Design review of a nanobody against a STAS/SEC14 domain-containing protein

A helical phenylalanine was the most distinctive residue of this site on the target, a STAS/SEC14 domain-containing protein from Acidobacteriota. All three binding loops of the starting nanobody, CDR1 to CDR3, reached it. Every structure and binding outcome here came from computation, and none was measured.

Target sequence: MYKFSEEFVVETGFLRVTTRGEFALDELFGFIGRVKAEAEAADRDRIMIDSSEIEGILTEADRFQGGQKVAEVFAGEMKVVWIMPADQITKLGEMAAVNRGADFLVTASQDEALKWLLED

Starting nanobody: QVQLAESGGGLVQPGGSLRLSCSASGGNGDFAYMGWYRQAPGKQRELVASILFYPKEMTNYADSVKGRFTISRDNVEKRVYLEMNNLKPEDTAVYYCNAVGQGKEYWGQGTQVTVSS

The predicted pose of the binder on its target:
């Protein structure tokens, strides 16, 4: 999935990350690390990852490992919402991350994502 | 050579109950997750219910089955159950078991559930 791209925008109160193209698991792990680094550099502890235009198919095994990585990187430090196309949401990644202490949500709704991210 | 086997499907009238079972054989049996998915004719496969085993047990249900279906596991064997109550015609589908562990995922062959008069 070498066409993957990401763009960071520092918003009032959170970091917005927009992704496009296709994911592979290895790119996902590198991406999560880059998001953490950009959030720290921008002095933001709330992150919106907008993958509503992402392509490709993740397996349930990939989603589980991605959720473990999200928790490894963000748990106890940052609040993260990830927007995905509705037909790609199975909740396993969210479960794996939340079960490991992450403050994390996966949703297809832009409005739900923003509301959830900015609630205390 | 992990193999997942579903059982317990069948024909039932609306309002009836069924219990599905999924068992795993082969391999080390070190799964982090097991779940039930279903696919009706002409539709995409969808999550029904799932259970994450560690670090602590966590369950999840599709909105359409909450309050009617219950997922549970056998603590000794790598086996999960789906208790389906108050079945409706829209629950008619092939039900598949999924397991995830050691960076791999496994799928069963499916068991048919038909809810009809």
């Amino acid at each position: 999935m070498y066409k993957f791209s990401e763009e960071f925008v520092v918003e009032t109160g959170f970091l917005r990350v927009t992704t496009r193209g296709e994911f592979a698991l290895d790119e996902l792990f590198g991406f999560i690390g880059r998001v953490k680094a950009e959030a720290e550099a921008a002095d933001r502890d709330r992150i919106m990852i907008d993958s509503s235009e992402i392509e490709g198919i993740l397996t349930e095994a990939d989603r589980f490992q991605g959720g473990q990585k999200v928790a490894e990187v963000f748990a106890g430090e940052m609040k993260v919402v990830w927007i995905m196309p509705a037909d790609q949401i199975t909740k396993l990644g969210e479960m794996a991350a939340v079960n490991r202490g992450a403050d994390f949500l996966v949703t297809a709704s832009q409005d739900e994502a923003l509301k959830w991210l900015l609630e205390d | 050579q992990v193999q997942l086997a579903e059982s317990g499907g069948g024909l039932v009238q609306p309002g009836g109950s069924l219990r599905l079972s999924c068992s795993a054989s082969g391999g080390n049996g070190d799964f982090a997750y097991m779940g039930w998915y279903r696919q009706a004719p002409g539709k995409q496969r969808e999550l029904v219910a799932s259970i994450l085993f560690y670090p602590k047990e966590m369950t999840n249900y599709a909105d359409s089955v909450k309050g009617r279906f219950t997922i549970s596991r056998d603590n000794v064997e790598k086996r999960v159950y789906l208790e389906m109550n108050n079945l409706k015609p829209e629950d008619t589908a092939v039900y598949y078991c999924n397991a995830v562990g050691q960076g791999k995922e496994y799928w069963g062959q499916g068991t048919q559930v038909t809810v009809s008069s």

Numbering runs sequentially along each chain, without an antibody scheme. The phenylalanine, target F64, shared a helix with E60, A61 and Q65, while another helical stretch presented L92, M95, N99 and R100. Binder A32, L52 and V100 surrounded F64. Binder Y37 and E105 hydrogen-bonded to target E60, binder Y33 lay against L92, and CDR2 covered M95, N99 and R100. Each mutant was made from the baseline, meaning the best nanobody so far, and compared with it.

1. V to W at position 100 lowered predicted affinity. The CDR3 valine had touched target E60, A61 and F64, whereas tryptophan missed E60, and binder E105 lost its hydrogen bonds to the target backbone. New contacts from binder Y33 and L47 did not compensate. The large ring probably disturbed the fit around E60, and valine stayed.

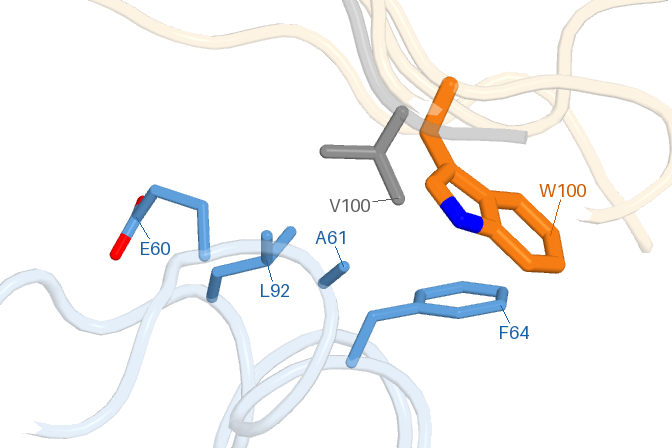
V to W at position 100 beside target E60, A61, F64 and L92, with the old side chain gray, the new one orange and target residues blue. Only one of the repeated predictions is pictured each time, with dashes for its possible hydrogen bonds; a bond that most other predictions lack is treated as absent in the text.

2. Y to E at position 54 raised predicted affinity and entered the baseline. Both residues made backbone hydrogen bonds from CDR2 to target N99 and R100, and the only addition was binder E105 resting against target E60. An acid may have suited the positive charge of target R100, although no salt bridge appeared at this stage.

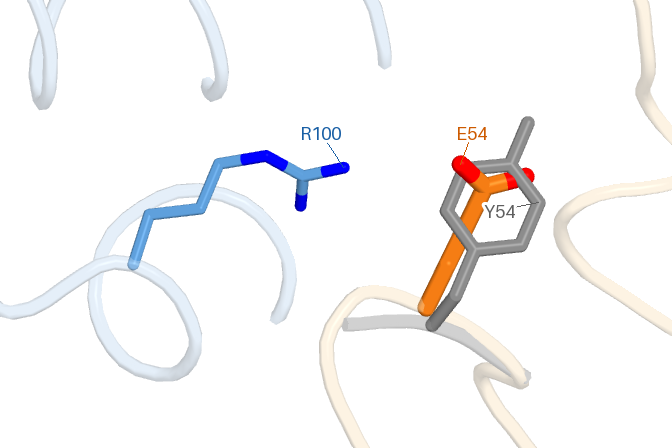
Y to E at position 54 beside target R100.

3. A to V at position 32, K to S at position 56 and M to F at position 58 were predicted to weaken binding greatly, and were dropped. Valine still touched target F64 and serine added a hydrogen bond to N99, but phenylalanine lacked methionine's contact with V98. Binder V100 also left target F64, and binder E105 lost its bond to A61. No substitution could be blamed individually.

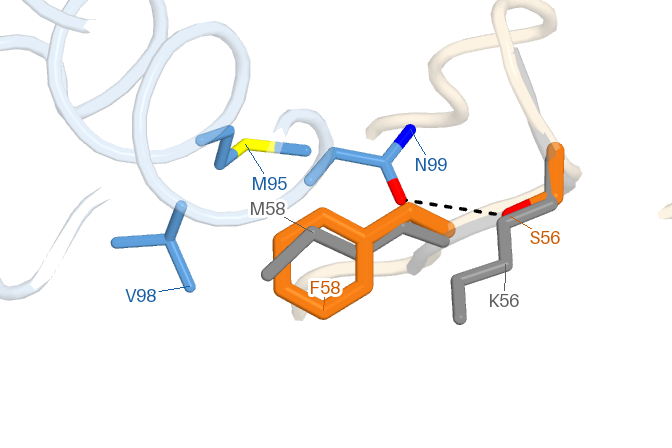
M to F at position 58 and K to S at position 56, with target M95, V98 and N99.

4. With Y to N at position 33 and E to Y at position 105, predicted affinity was far lower, so the baseline stood. The original tyrosine had lain against target L92, and the glutamate had bonded to the backbone of E60 and A61. The mutant could not be placed reliably on the target, perhaps because both supports were changed at once.

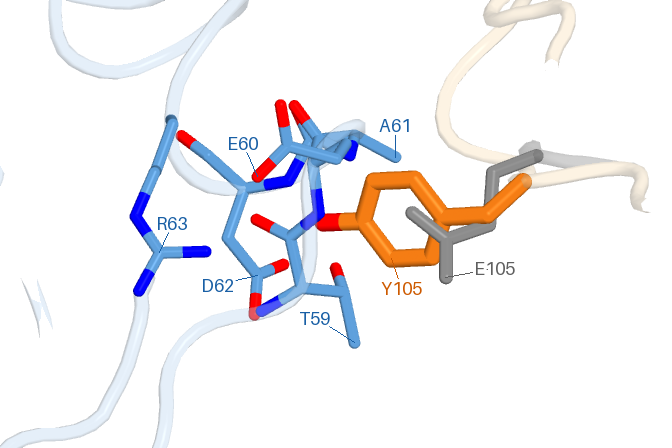
E to Y at position 105, laid onto the earlier design's pose beside target T59 through R63.

5. P to Y at position 55, K to N at position 56 and G to N at position 103 increased predicted affinity, and all were carried forward. Tyrosine took over proline's contacts with target N99 and R100, and position 56 kept its backbone bond to N99. Binder N103 settled against target Q65, which glycine had only grazed. Elsewhere, binder Y33 reached target M95 and binder L47 reached T90, while binder L52 left F64 and E54 lost its backbone bond to R100. The gain could be assigned only to the set.

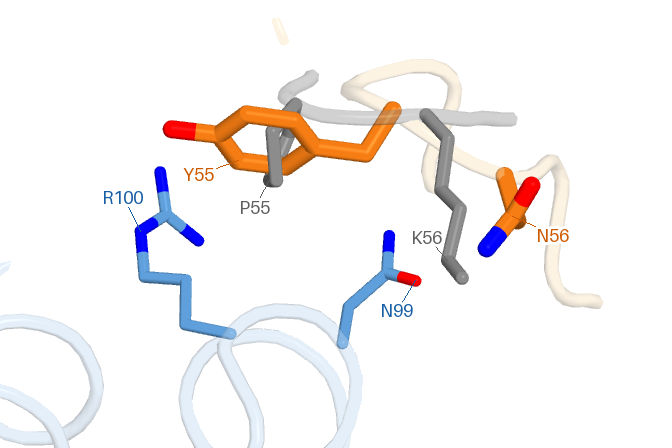
P to Y at position 55 and K to N at position 56, with target N99 and R100.

6. N to L at position 98 was predicted to strengthen binding and was kept. Asparagine had scarcely reached target E60, whereas leucine packed against it. A glutamate has a nonpolar stem beneath its charged tip, which may explain why a hydrophobic neighbour suited it.

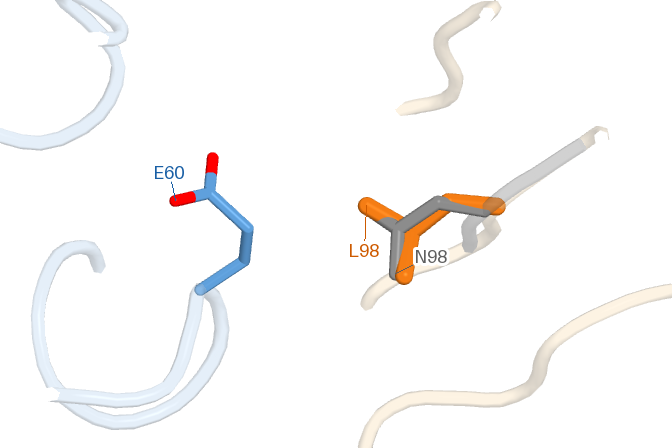
N to L at position 98 beside target E60.

7. V to I at position 100 left predicted affinity about the same, and the baseline retained valine. Isoleucine held target E60 and F64 but not A61. Binder N103 and E105 gained packing against target Q65 and A61, while binder Y33 left M95. There appeared to be room for an extra carbon, with no clear benefit.

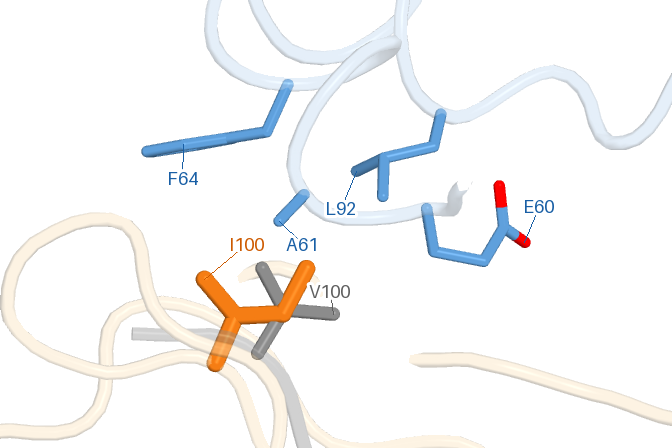
V to I at position 100 among target E60, A61, F64 and L92.

8. Y to I at position 33 and G to K at position 101 decreased predicted affinity and were not kept. Tyrosine had touched target L92 and M95, while isoleucine touched L92 and F64. Lysine found no lasting partner where glycine had brushed F64. Either the missing ring or the added charge could have been responsible.

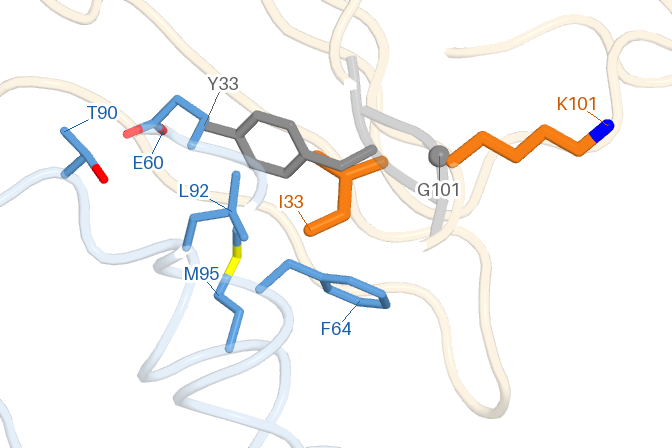
Y to I at position 33 and G to K at position 101, with target F64, L92 and M95.

9. Y to K at position 33, L to I at position 52 and V to H at position 100 were predicted to be severely damaging, and were discarded. Between them, the old residues had covered target E60, A61, F64, L92, M95 and N99. No dependable arrangement emerged for the mutant. Putting charged or polar groups into this largely hydrophobic centre was a plausible cause.

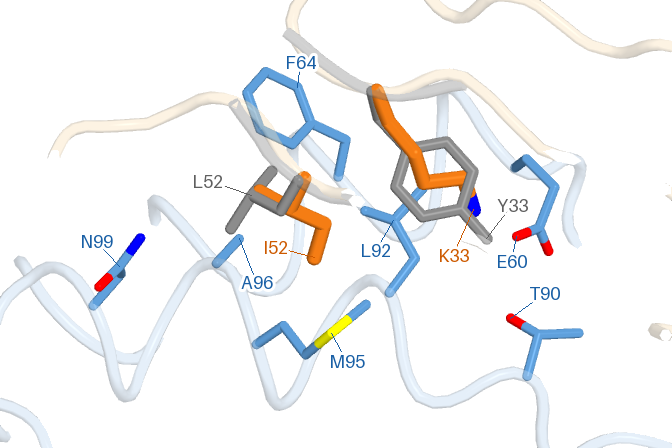
L to I at position 52 and Y to K at position 33, laid onto the earlier design's pose near target F64, L92, M95 and N99.

10. After A to S at position 32, Y to L at position 33 and E to Q at position 54, predicted affinity fell sharply, leaving the baseline unchanged. In that baseline, binder E54 had come to touch target F64 and form a salt bridge with R100. Neutral glutamine kept only the backbone bond to N99. Serine stayed against F64, leucine held L92 but not M95, and binder V100 left target E60 and A61. The lost charge pair probably contributed, though it was not isolated.

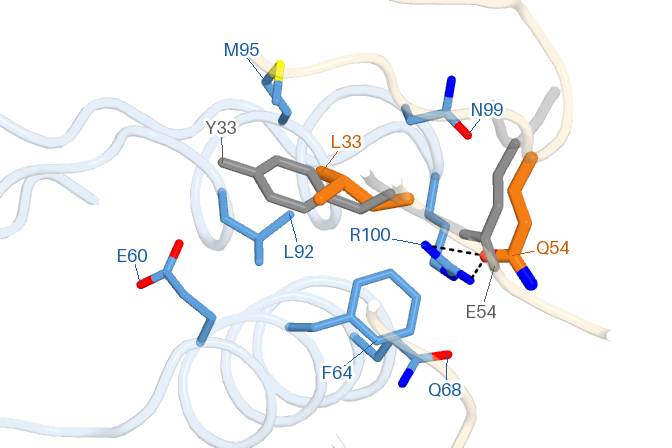
E to Q at position 54 and Y to L at position 33, with target F64, L92, M95, N99 and R100.

11. V to I at position 100 and G to Y at position 101 gave higher predicted affinity, and this mutant became the baseline. Isoleucine preserved valine's contacts with target E60, A61 and F64. Binder L52 regained F64, binder N103 lay against Q65 and made a backbone bond to it, and binder Y33 left M95. Since isoleucine alone had been neutral, the tyrosine seemed to make the difference, at least in this pairing. It had no consistent target contact, so any effect was presumably indirect, perhaps through the shape of CDR3.

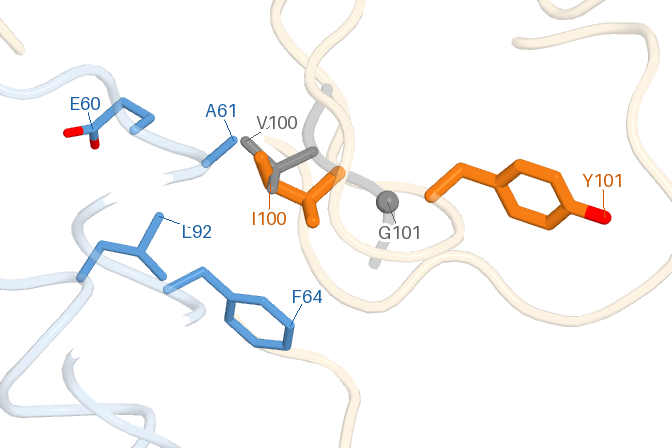
V to I at position 100 and G to Y at position 101, with target E60, A61, F64 and L92.

12. E to L at position 54 was predicted to weaken binding, so glutamate stayed. Leucine retained the contact with target F64 and the backbone bond to N99 but could not form the salt bridge to R100. A new hydrogen bond from binder Y55 to that arginine apparently fell short of replacing the charge pair.

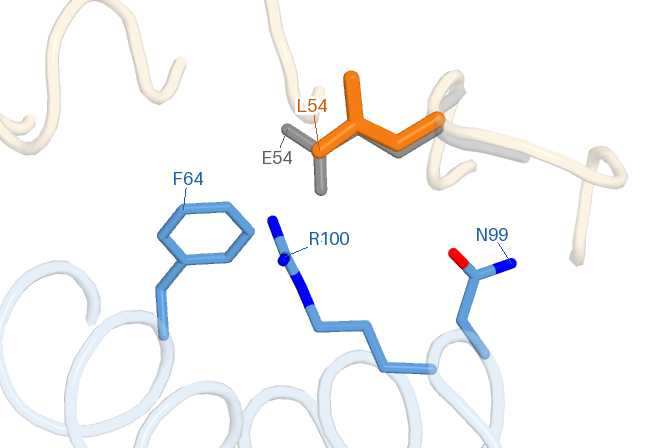
E to L at position 54 beside target F64, N99 and R100.

13. Y to E at position 33 made predicted affinity much lower and was rejected. Glutamate still touched target L92, but it brought a negative charge close to target E60, making repulsion a likely cause. Binder N103 also lost its bond to target Q65, and binder E105 gave up A61 while gaining contact with T59.

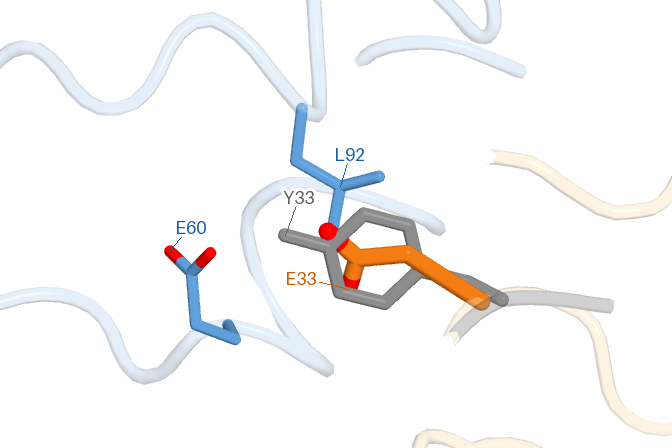
Y to E at position 33 beside target E60 and L92.

14. L to Y at position 52, Y to A at position 55 and I to K at position 100 caused a large decrease in predicted affinity, and none was retained. Leucine and isoleucine had flanked target F64, and tyrosine had covered N99 and R100. The mutant's placement was too uncertain for its contacts to be read. Crowding at 52, lost surface at 55 or a buried charge at 100 could each have mattered.

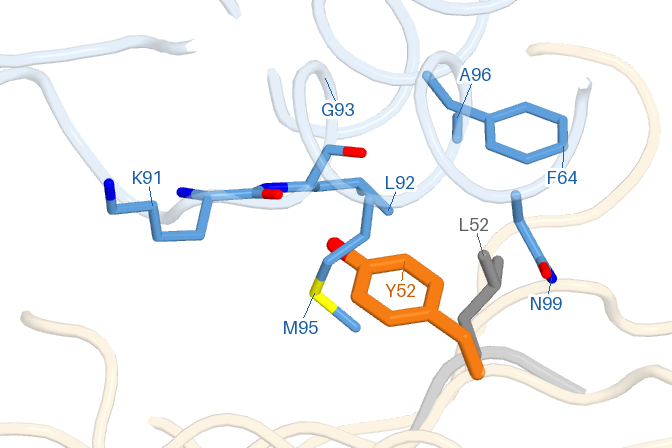
L to Y at position 52, laid onto the earlier design's pose near target F64, L92, M95 and N99.

15. Y to F at position 55 and N to S at position 56 were predicted to be tolerated, with too little change to replace the baseline. Phenylalanine covered target N99 and R100 as tyrosine had, suggesting that the hydroxyl was dispensable. The bond from position 56 to N99 used the backbone and survived the exchange.

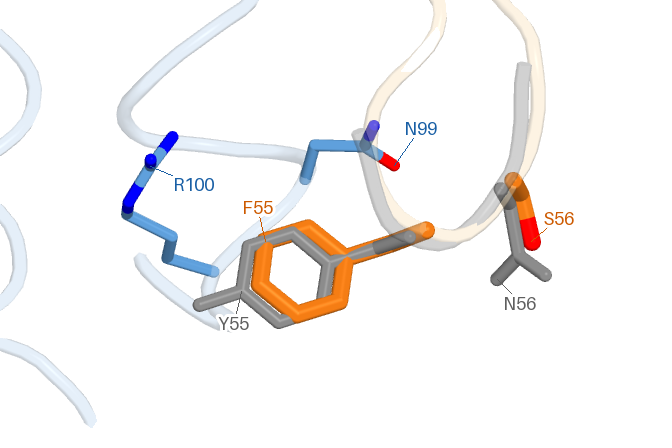
Y to F at position 55 and N to S at position 56, with target N99 and R100.

16. With Y to P at position 55, N to K at position 56 and I to F at position 100, predicted affinity dropped steeply and the baseline stood. The restored starting residues kept the local contacts with target N99 and R100, but phenylalanine traded E60 for Q65. Binder E54 lost both its F64 contact and its salt bridge, and binder N103 lost its bond to Q65. The departure from E60 echoed tryptophan in the first mutant, although the CDR2 substitutions may have shared the cost.

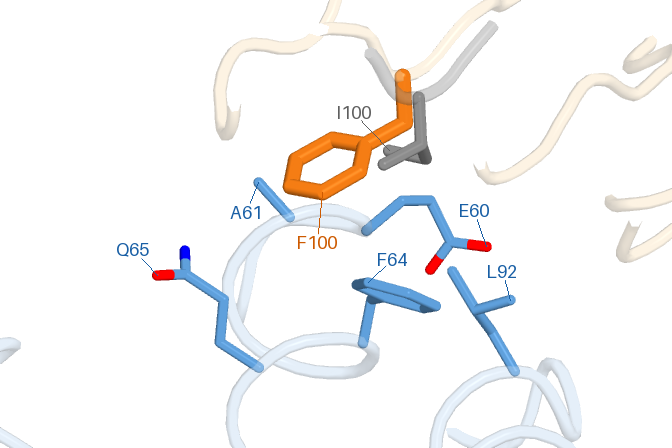
I to F at position 100 among target E60, A61, F64, Q65 and L92.

17. E to P at position 54 was predicted to be highly damaging and was set aside. The backbone bond to target N99 remained, but the F64 contact and the R100 salt bridge disappeared. Leucine had preserved the F64 contact and cost less, which suggested that packing and charge both mattered. Proline may also have strained the loop.

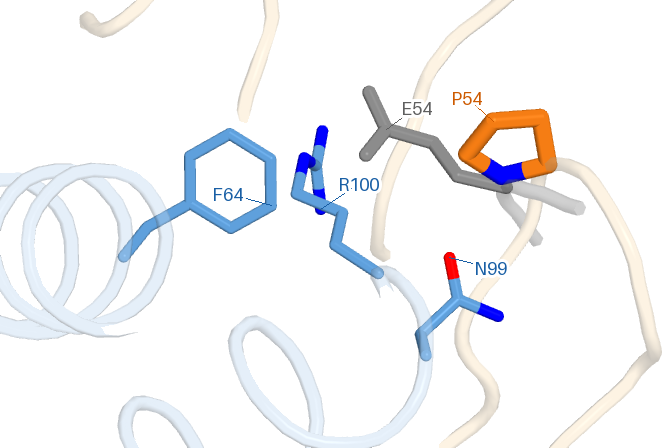
E to P at position 54 beside target F64, N99 and R100.

18. L to V at position 52 reduced predicted affinity, so leucine remained. It had spanned target F64, M95 and N99, whereas valine reached only M95 and was probably too short to link the helices. Binder I100 also left target A61, and a new bond from binder E105 to T59 did not offset the losses.

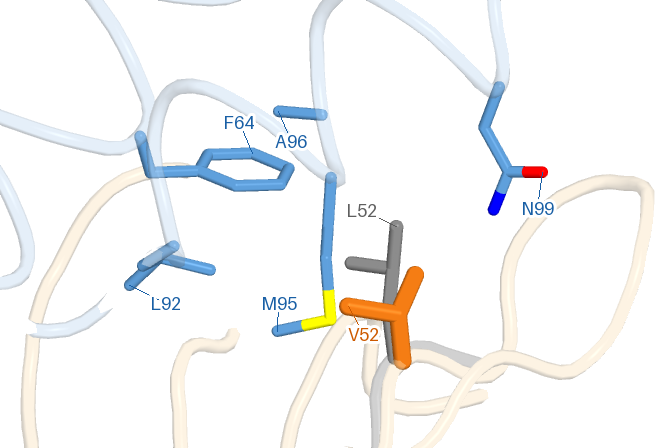
L to V at position 52 among target F64, L92, M95, A96 and N99.

19. A to L at position 32 and Y to H at position 55 were predicted to weaken binding and were not adopted. Leucine still met target F64, and histidine still met N99 and R100. However, binder E54 left F64 and binder I100 left A61. The larger residue at 32 may have displaced its neighbours, but its effect could not be separated from histidine's.

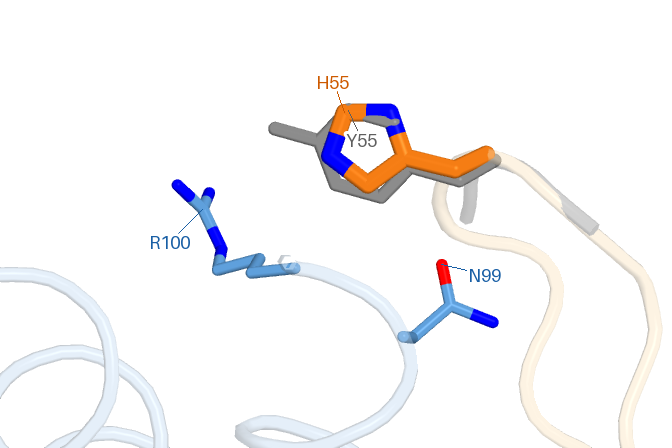
Y to H at position 55 beside target N99 and R100.

The best design overall was mutant 11, which differed from the start by carrying E54, Y55, N56, L98, I100, Y101 and N103. Its predicted affinity was far higher than the starting nanobody's, and its interface was modelled with confidence.

Final nanobody: QVQLAESGGGLVQPGGSLRLSCSASGGNGDFAYMGWYRQAPGKQRELVASILFEYNEMTNYADSVKGRFTISRDNVEKRVYLEMNNLKPEDTAVYYCLAIYQNKEYWGQGTQVTVSS

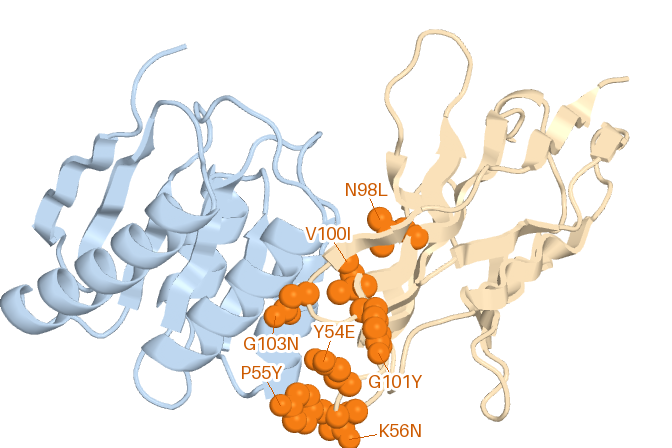
The whole final complex, with the target pale blue, the binder pale orange and the side chains that differ from the start as orange spheres.

The predictions favored a binder that enclosed target F64 with modest aliphatic side chains: alanine at 32, leucine at 52 and valine or isoleucine at 100. Around target E60 they favored leucine at 98, alongside the retained hydrogen bonds of binder Y37 and E105. In CDR2 they favored glutamate at 54 to pair with target R100 and tyrosine or phenylalanine at 55, with asparagine or serine at 56 bonding to N99 through the backbone. The preferred CDR3 also carried tyrosine at 101 and asparagine at 103, the latter facing target Q65, though neither was tried alone. Binder Y33 was best left against target L92, since every mutant that replaced it fared worse.

The clearest things to avoid, according to the predictions, were an acid at binder position 33 near target E60, loss of the acid at 54, a shorter side chain at 52 and tryptophan at 100. Evidence against phenylalanine, histidine or lysine at 100, and against larger residues at 32, came only from combined substitutions.